The binder covers a helical surface of an Hpt domain-containing protein from a Chloroflexota bacterium, where aromatic and aliphatic side chains lie among polar and charged ones. It is a nanobody of 126 residues.

Target sequence: MPLDHSALEKYREFMGEDADAFIADLVQTFLTSAPKALEEMKTLLASEKRAEFVRAAHTLKSNSATVGANELRQLCEMMERQGNTVDAAALGTLLAQAVQEYQQAQNDLKALLGK

Starting nanobody: DVQLVESGGGLVQAGGSLRVSCAASGRTSDIGGMGWFRQAPGKEREFVAAINLLSGSTYYADSVKGRFTISRDSAKNTVYLQMNSLKPEDTAVYYCAASRSWADLIYSRNPTYFYWGQGTQVTVSS

Co-folded model of the target and the binder:
């Protein structure tokens, strides 16, 4: 699924002439932090640290919504809601899907910055 | 799980300068941004300035651009607001805020998701 461009376009109305710089800062912040969060979630799942896994999923959900990465946001919401109740294999499948959706979001966000 | 403590408020004459500080403690590693809001009597709380704790980028409300500077001492988890050329309309309670989402500090104003300090009074006399 492509990015929800309306999430970032709201900032053009809000920021005026600073909008391009602000959007670039949001996108670069996401591109730097999200892969680290996904790797941390892999480690937390492997260590059975479910409360910390759920908190990391919540944070990534919020940051995905900010940049309009709605498929990743939805997967993070599922992991947040299910992280204390489903087995490790099921969470591992959701996390693998989230990594794939991040890669798509990364490509879309890099293309957006190239304009 | 994050506590914010402001300091440095006070009374100052118009044209003067004042520096307020915000010290963060607790679980600060997942904070994406910190900033300042202010609230004058009878008005809504308004954005003043913010700093992205990942990139170091800063953003200011139009009313304070060129007069106020936000900065950070990351070794102490402290954020500063240097306020120069102060005007009576700058009189307000200044609140430190922190958010997991950088954009939320300046766009959506979802205060139930921010960490807030108790505020420090800044009074600018004419």
């Amino acid at each position: 699924m492509p990015l929800d461009h309306s999430a970032l376009e709201k900032y053009r109305e809000f920021m005026g002439e600073d909008a391009d710089a602000f959007i670039a800062d949001l996108v670069q912040t996401f591109l730097t932090s999200a892969p680290k969060a996904l790797e941390e979630m892999k480690t937390l799942l492997a260590s059975e640290k479910r409360a910390e896994f759920v908190r990391a999923a919540h944070t990534l959900k919020s940051n995905s919504a900010t940049v309009g990465a709605n498929e990743l946001r939805q997967l993070c919401e599922m992991m947040e809601r299910q992280g204390n109740t489903v087995d490790a294999a099921a969470l591992g499948t959701l996390l693998a899907q989230a990594v794939q959706e991040y890669q798509q979001a990364q490509n879309d966000l890099k293309a957006l910055l190239g304009k | 799980d994050v506590q914010l403590v402001e300091s440095g408020g006070g009374l100052v004459q118009a044209g003067g300068s004042l520096r307020v500080s915000c010290a963060a403690s607790g679980r600060t590693s997942d904070i994406g941004g910190m900033g300042w809001f202010r609230q004058a009597p009878g008005k809504e709380r308004e954005f003043v300035a913010a700093i992205n704790l990942l990139s170091g980028s800063t953003y200011y409300a139009d009313s304070v651009k060129g007069r106020f500077t936000i900065s950070r001492d990351s070794a102490k988890n402290t954020v500063y607001l240097q306020m120069n050329s102060l005007k009576p309309e700058d009189t307000a309670v200044y609140y430190c805020a922190a958010s997991r989402s950088w954009a939320d500090l300046i766009y959506s104003r979802n205060p139930t998701y921010f960490y807030w300090g108790q505020g420090t009074q800044v009074t600018v006399s004419s």

All structures and outcomes here come from computation, and none has been measured. Each candidate adds mutations to the best design so far and is compared with it. Numbering runs sequentially along each chain, without an antibody scheme, and CDR1 to CDR3 are the binder's recognition loops.

In the binder, Asn52 of CDR2 hydrogen-bonds to target Asp25 and Thr29. In CDR3, Arg100 grazes target Arg55, His58, Thr59 and Asn63, while Ala103 rests against target Tyr11 and Leu26. How does N52K+R100P+A103D affect recognition of the target?

Prediction: Recognition suffers greatly, and no reliable binding pose emerges. Placing aspartate against a hydrophobic surface is one plausible cost, though the three mutations cannot be separated.

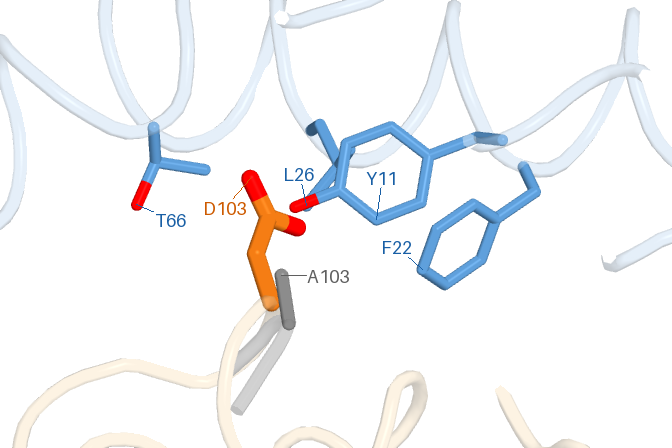
A103D overlaid on the earlier pose, with the old side chain gray, the new one orange, and target Tyr11, Phe22, Leu26 and Thr66 blue. These views use one predicted model apiece and draw its polar contacts as dashes; the text counts only contacts that most of the models share.

In CDR2, binder Leu54 lies against target Thr29 and Thr32, and binder Ser55 hydrogen-bonds to target Asp25. Is L54Y+S55P an improvement on the best design so far?

Prediction: No, a large step backward, with no dependable placement on the target. Proline removes a hydroxyl and may distort the loop, while tyrosine may be too bulky.

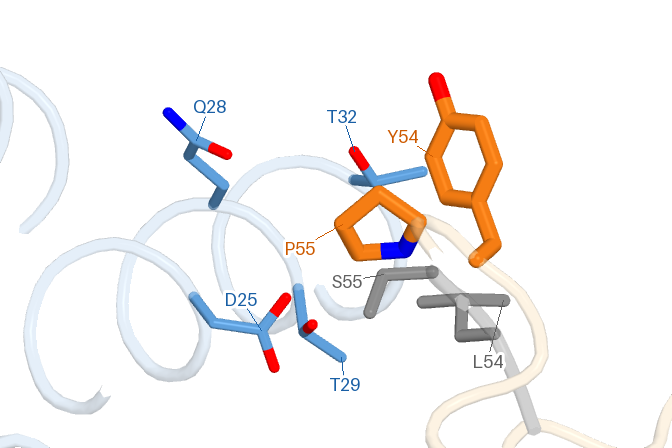
L54Y+S55P beside target Asp25, Gln28, Thr29 and Thr32.

N52H+A103Y+Y107K alters binder Asn52 and Ala103 again, along with CDR3's Tyr107, which contacts target Tyr11 and Phe14. Does this candidate retain, exceed or fall short of the starting design's predicted binding?

Prediction: It falls far short, and its pose is uncertain. A large ring may not fit in alanine's place, and lysine probably suits the aromatic patch poorly.

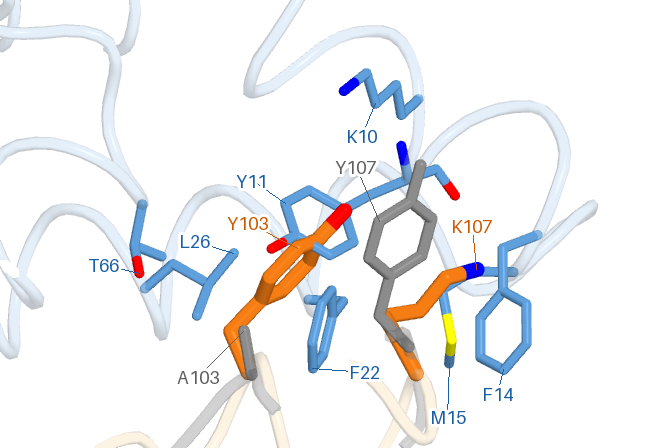
A103Y+Y107K overlaid on the earlier pose, near target Tyr11, Phe14, Phe22 and Leu26.

Binder Ser57 in CDR2 and Trp102 in CDR3 both hydrogen-bond to target Asp25, and the tryptophan also leans on target Phe22 and Leu26. Does S57N+R100K+W102Y, which also replaces the loosely engaged binder Arg100, hurt binding?

Prediction: No, binding is essentially unchanged, and the starting design stays. Binder Asn57 keeps its bond to target Asp25, Tyr102 keeps the hydrophobic contacts without that bond, and Lys100 remains peripheral. These conservative swaps seem to preserve the chemistry that matters.

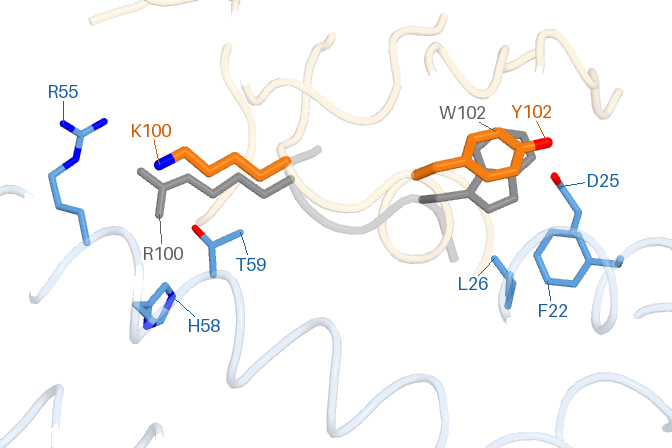
W102Y+R100K with target Phe22, Asp25, Leu26, Arg55 and Thr59.

Binder Arg27, in CDR1, sits near another positive charge, target Arg55. What does R27Q+S55N, which also changes a serine bonded to target Asp25, do to recognition?

Prediction: Recognition suffers. Binder Gln27 finds no lasting partner, while Asn55 still bonds to the target aspartate. Relieving a charge repulsion would ordinarily help, so the contacts leave this result unexplained.

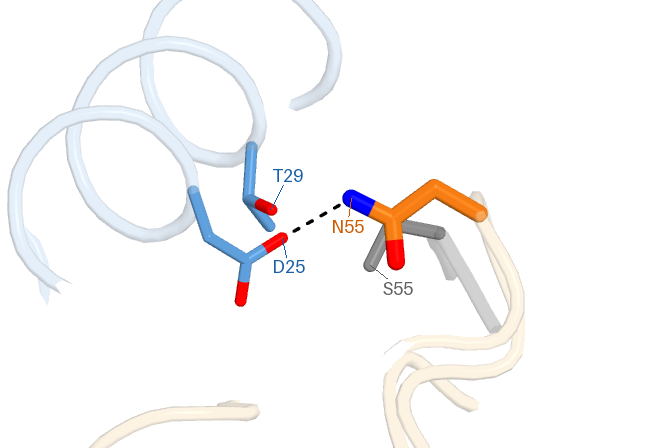
S55N beside target Asp25 and Thr29.

N52Y+R100H puts rings in place of binder Asn52, the partner of target Asp25 and Thr29, and binder Arg100, near target Arg55. Is it an improvement?

Prediction: No, a major step backward, without a trustworthy pose. Tyrosine may be too large to reproduce asparagine's hydrogen bonds, although the histidine could also contribute.

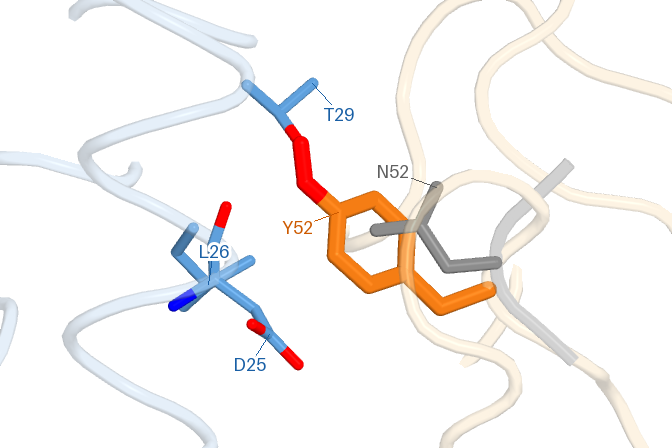
N52Y near target Asp25, Leu26 and Thr29.

Binder Ser55 and Ser57 both bond to target Asp25, while Ser101 in CDR3 only brushes target Ser62, Asn63 and Thr66. Does S55L+S57V+S101D match, surpass or trail the best design so far?

Prediction: It trails by a wide margin, and no clear pose forms. Leucine and valine side chains cannot donate hydrogen bonds, which probably leaves the target's carboxylate short of partners.

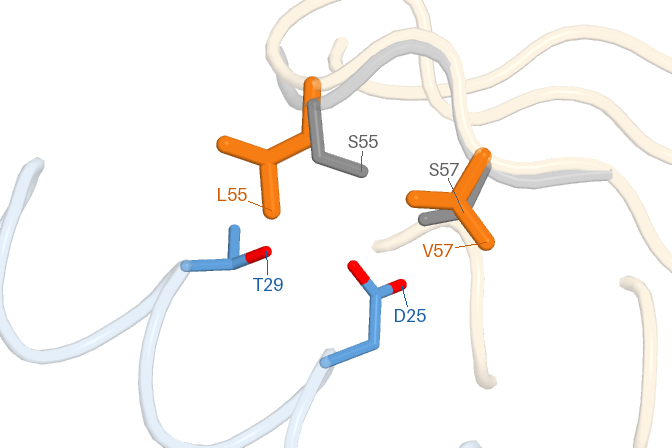
S55L+S57V overlaid on the earlier pose, beside target Asp25 and Thr29.

L54R+A103P+Y107R replaces the binder's leucine at target Thr29 and Thr32, and its alanine and tyrosine at target Tyr11. Does it hurt binding?

Prediction: Yes, it hurts binding, and the nanobody's placement becomes doubtful. Two arginines may be poor substitutes at uncharged contacts, and proline may strain CDR3.

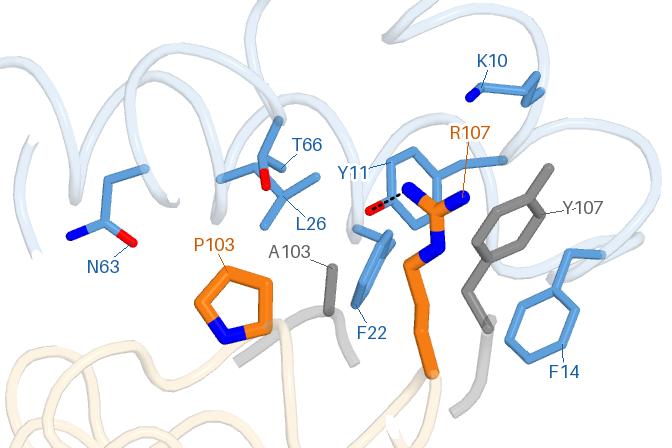
Y107R+A103P with target Lys10, Tyr11, Phe14, Phe22 and Leu26.

Binder Tyr59, in CDR2, rests on target Met15. How does recognition respond to N52L+S57V+Y59T, which also exchanges two partners of target Asp25?

Prediction: It suffers severely, with no convincing pose. Nonpolar side chains around the aspartate are again a likely cause, and threonine offers the methionine less surface.

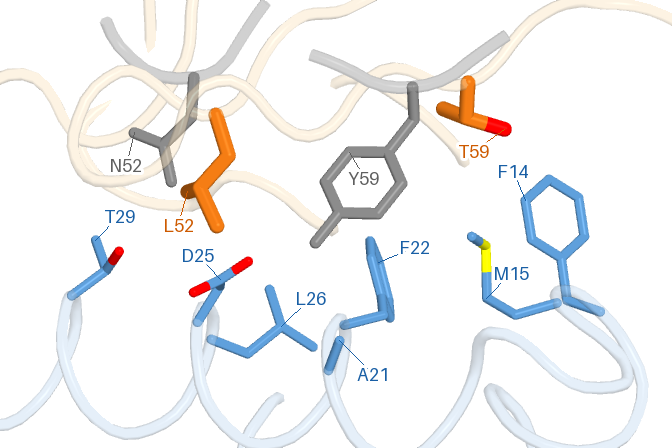
Y59T+N52L near target Met15, Phe22, Asp25 and Thr29.

Binder Leu54 contacts target Thr29 and Thr32, and binder Arg100 skims the region around target Arg55. Does L54I+R100D improve on the best design so far?

Prediction: Yes, a large improvement, and both mutations are carried forward. Binder Ile54 keeps the leucine's contacts. Binder Asp100 forms a salt bridge with target Arg55 and sits against target Thr59, while binder Tyr115 gains a hydrogen bond to the same arginine. Charge reversal is the likeliest explanation, although it is not tested alone.

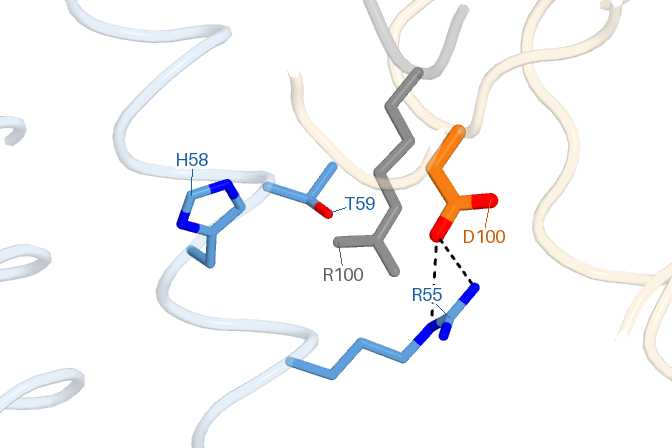
R100D beside target Arg55, His58 and Thr59.

Binder Trp102 now contacts target Phe22 and Leu26, and binder Tyr107 contacts target Lys10, Tyr11 and Phe14. Does W102Y+Y107F retain, exceed or fall short of this design's predicted binding?

Prediction: It exceeds it and becomes the best design so far. The pose shifts, putting binder Tyr102 against target Leu26 and binder Phe107 against target Tyr11 and Phe22. Binder Ala103 and Arg109 reach target Thr66, and binder Asp104 hydrogen-bonds to target Ser62. The smaller side chains may let CDR3 settle more favorably.

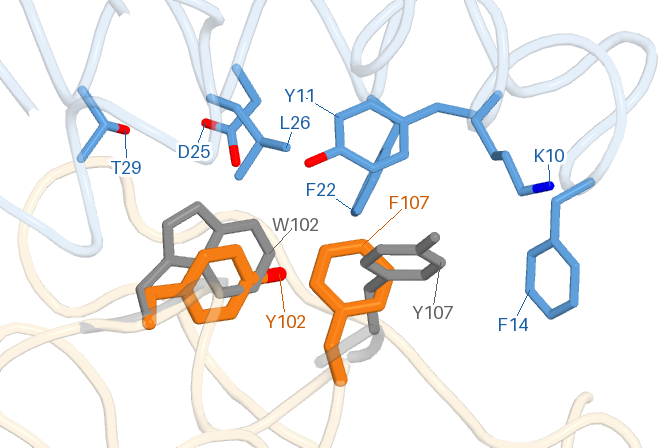
W102Y+Y107F with target Tyr11, Phe14, Phe22 and Leu26.

In this pose, binder Ser101 hydrogen-bonds to target Asn63, and Ile106, also in CDR3, meets target Phe22. Does S101A+I106V hurt binding?

Prediction: Yes, binding weakens. Binder Val106 still meets the phenylalanine, but Ala101 loses the serine's bond. The recently gained contacts with target Ser62 and Thr66 also vanish, apparently outweighing new packing at target Leu26 and Phe14.

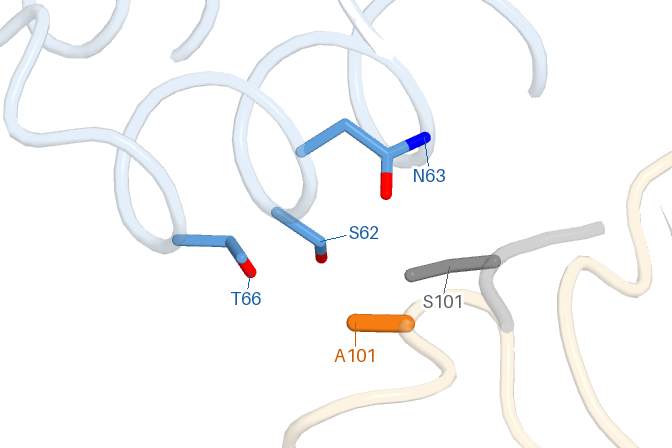
S101A near target Ser62, Asn63 and Thr66.

Binder Ile54 touches target Thr29 and Thr32, binder Tyr59 touches target Met15 and Phe22, and binder Tyr102 touches target Leu26. What effect does I54L+Y59F+Y102R have on recognition?

Prediction: Recognition suffers greatly. Binder Phe59 makes broad contact in a shifted pose, but Arg102 moves to target Thr29, and binder Asp100 loses its salt bridge. A charge in place of a ring that lay on leucine may drive the rearrangement.

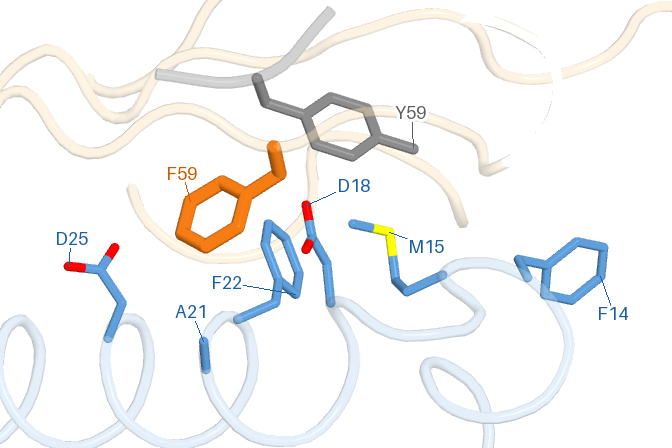
Y59F among target Met15, Asp18, Ala21, Phe22 and Asp25.

Binder Tyr113, in CDR3, lies against target His58 and makes a backbone hydrogen bond to target Arg55. S101A+F107M+Y113E replaces it, along with the serine bonded to target Asn63 and the phenylalanine at target Tyr11 and Phe22. Is this candidate an improvement?

Prediction: Yes, and all three mutations are kept. The pose shifts, with binder Met107 against target Tyr11 and Phe14, and binder Glu113 hydrogen-bonded to target His58. Binder Tyr102 and Ala103 both gain contact with target Phe22. This fit seems to offset several losses, including the salt bridge from binder Asp100 and the bond at position 101.

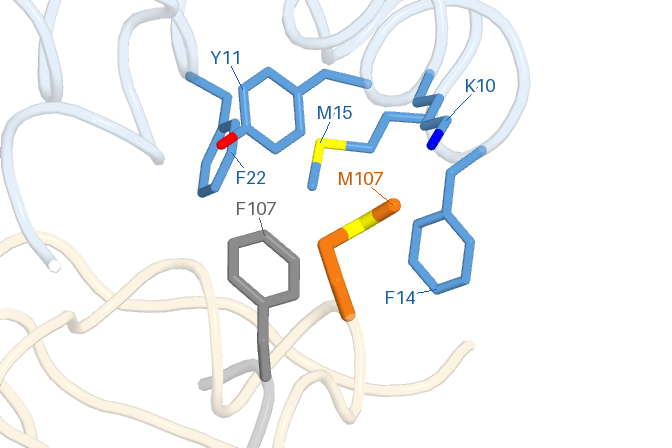
F107M beside target Tyr11, Phe14, Met15 and Phe22.

Binder Asn52 still bonds to target Asp25 and Thr29, while binder Tyr59 now covers target Phe14 and Met15. Does N52R+Y59W match, surpass or trail the best design so far?

Prediction: It trails far behind, even though binder Arg52 forms a salt bridge with target Asp25 and binder Trp59 packs widely. Binder Glu113 loses its bond to target His58. The contacts explain little, but the added bulk may disturb the fit.

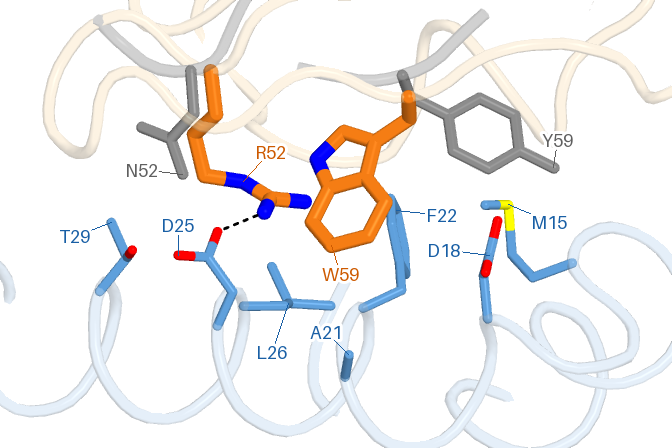
Y59W+N52R with target Met15, Phe22, Asp25 and Thr29.

Binder Ala103 nestles among target Tyr11, Phe22, Leu26 and Thr66, while its neighbor Asp104 hardly reaches that threonine. Does Y59M+A103G+D104R, which also replaces the ring at target Phe14 and Met15, hurt binding?

Prediction: Yes, badly. Binder Met59 contacts target Met15 and Phe22, and binder Arg104 bonds to target Ser62, but Gly103 makes only faint contact, and binder Asp100 leaves target Thr59. Losing alanine's methyl group may open a gap and loosen the loop.

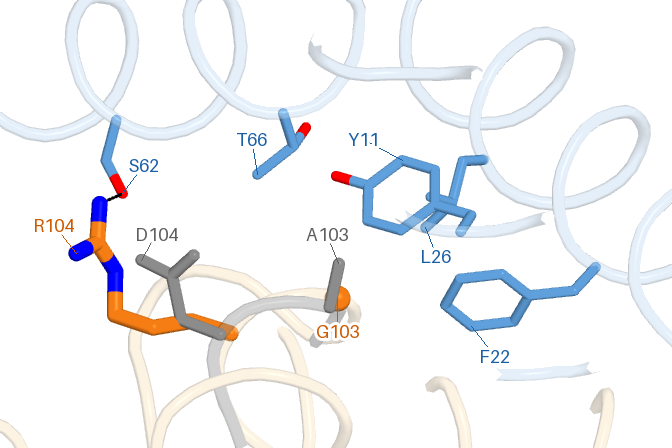
A103G+D104R near target Tyr11, Phe22, Leu26, Ser62 and Thr66.

Binder Ile54 rests on target Thr29, and Arg109 in CDR3 both lies against and hydrogen-bonds to target Tyr11. How does I54L+R109Y affect recognition?

Prediction: Recognition looks essentially the same, and the mutations are not kept. Binder Leu54 preserves the threonine contact, while Tyr109 merely grazes target Lys10. The arginine's contacts therefore appear dispensable.

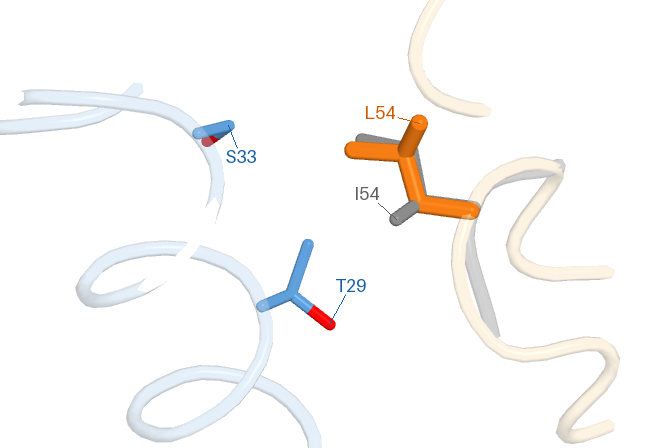
I54L beside target Thr29 and Ser33.

Binder Asn52 and Ser57 both hydrogen-bond to target Asp25, and the asparagine also bonds to target Thr29. Is N52T+S57G an improvement?

Prediction: No, a large step backward. Both new residues scarcely reach the aspartate. Binder Tyr102 gains bonds to target Asp25 and the backbone of target Leu26, but these apparently cannot replace the CDR2 network.

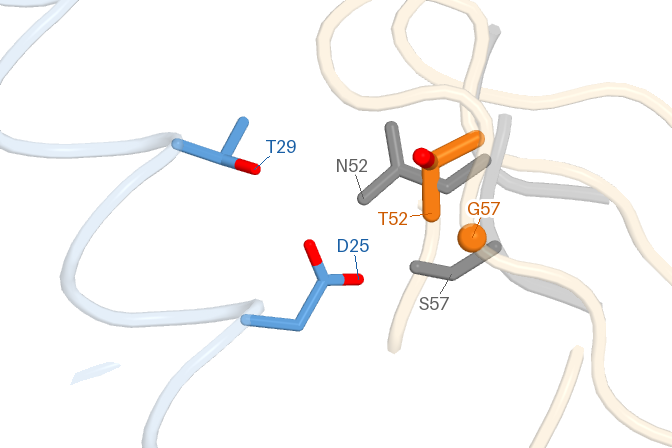
N52T+S57G beside target Asp25 and Thr29.

The best design overall carries L54I+R100D+S101A+W102Y+Y107M+Y113E. It is predicted to bind far better than the starting nanobody, with a confidently modelled interface.

Final nanobody: DVQLVESGGGLVQAGGSLRVSCAASGRTSDIGGMGWFRQAPGKEREFVAAINLISGSTYYADSVKGRFTISRDSAKNTVYLQMNSLKPEDTAVYYCAASDAYADLIMSRNPTEFYWGQGTQVTVSS

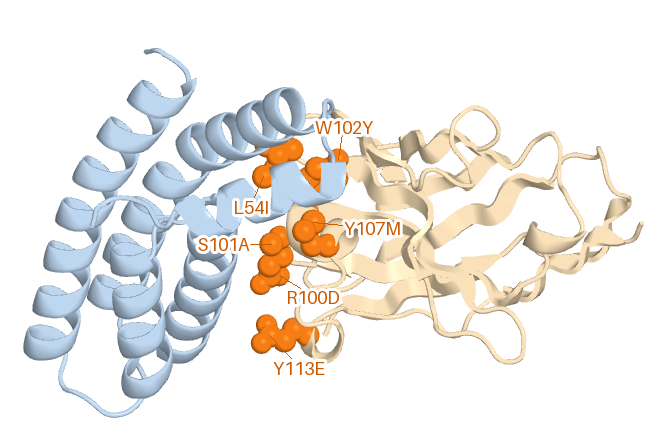
The whole final complex, with the target pale blue, the binder pale orange, and side chains that differ from the start as orange spheres.

The predictions favor a binder that surrounds target Asp25 with compact hydrogen-bond donors: Asn52, Ser55 and Ser57. Every candidate replacing binder Asn52 fares far worse, though always alongside other mutations, whereas asparagine appears acceptable at binder position 57. Nearby, leucine or isoleucine at binder position 54 suits target Thr29, and binder Tyr59 is best left against target Phe14 and Met15.

Over target Tyr11, Phe14, Phe22 and Leu26, they favor uncharged CDR3 side chains of fitting size: an aromatic ring at 102, alanine at 103, isoleucine at 106, and methionine or phenylalanine at 107. Near target Arg55, His58 and Thr59, acidic residues at binder positions 100 and 113 accompany gains, even though the final pose holds them by hydrogen bonds without a salt bridge.

Since all the mutations come in groups, these preferences are inferences. On that basis, the predictions argue against nonpolar or bulky replacements around target Asp25, against charges at binder positions 102, 103 and 107, and against enlarging or shrinking binder Ala103.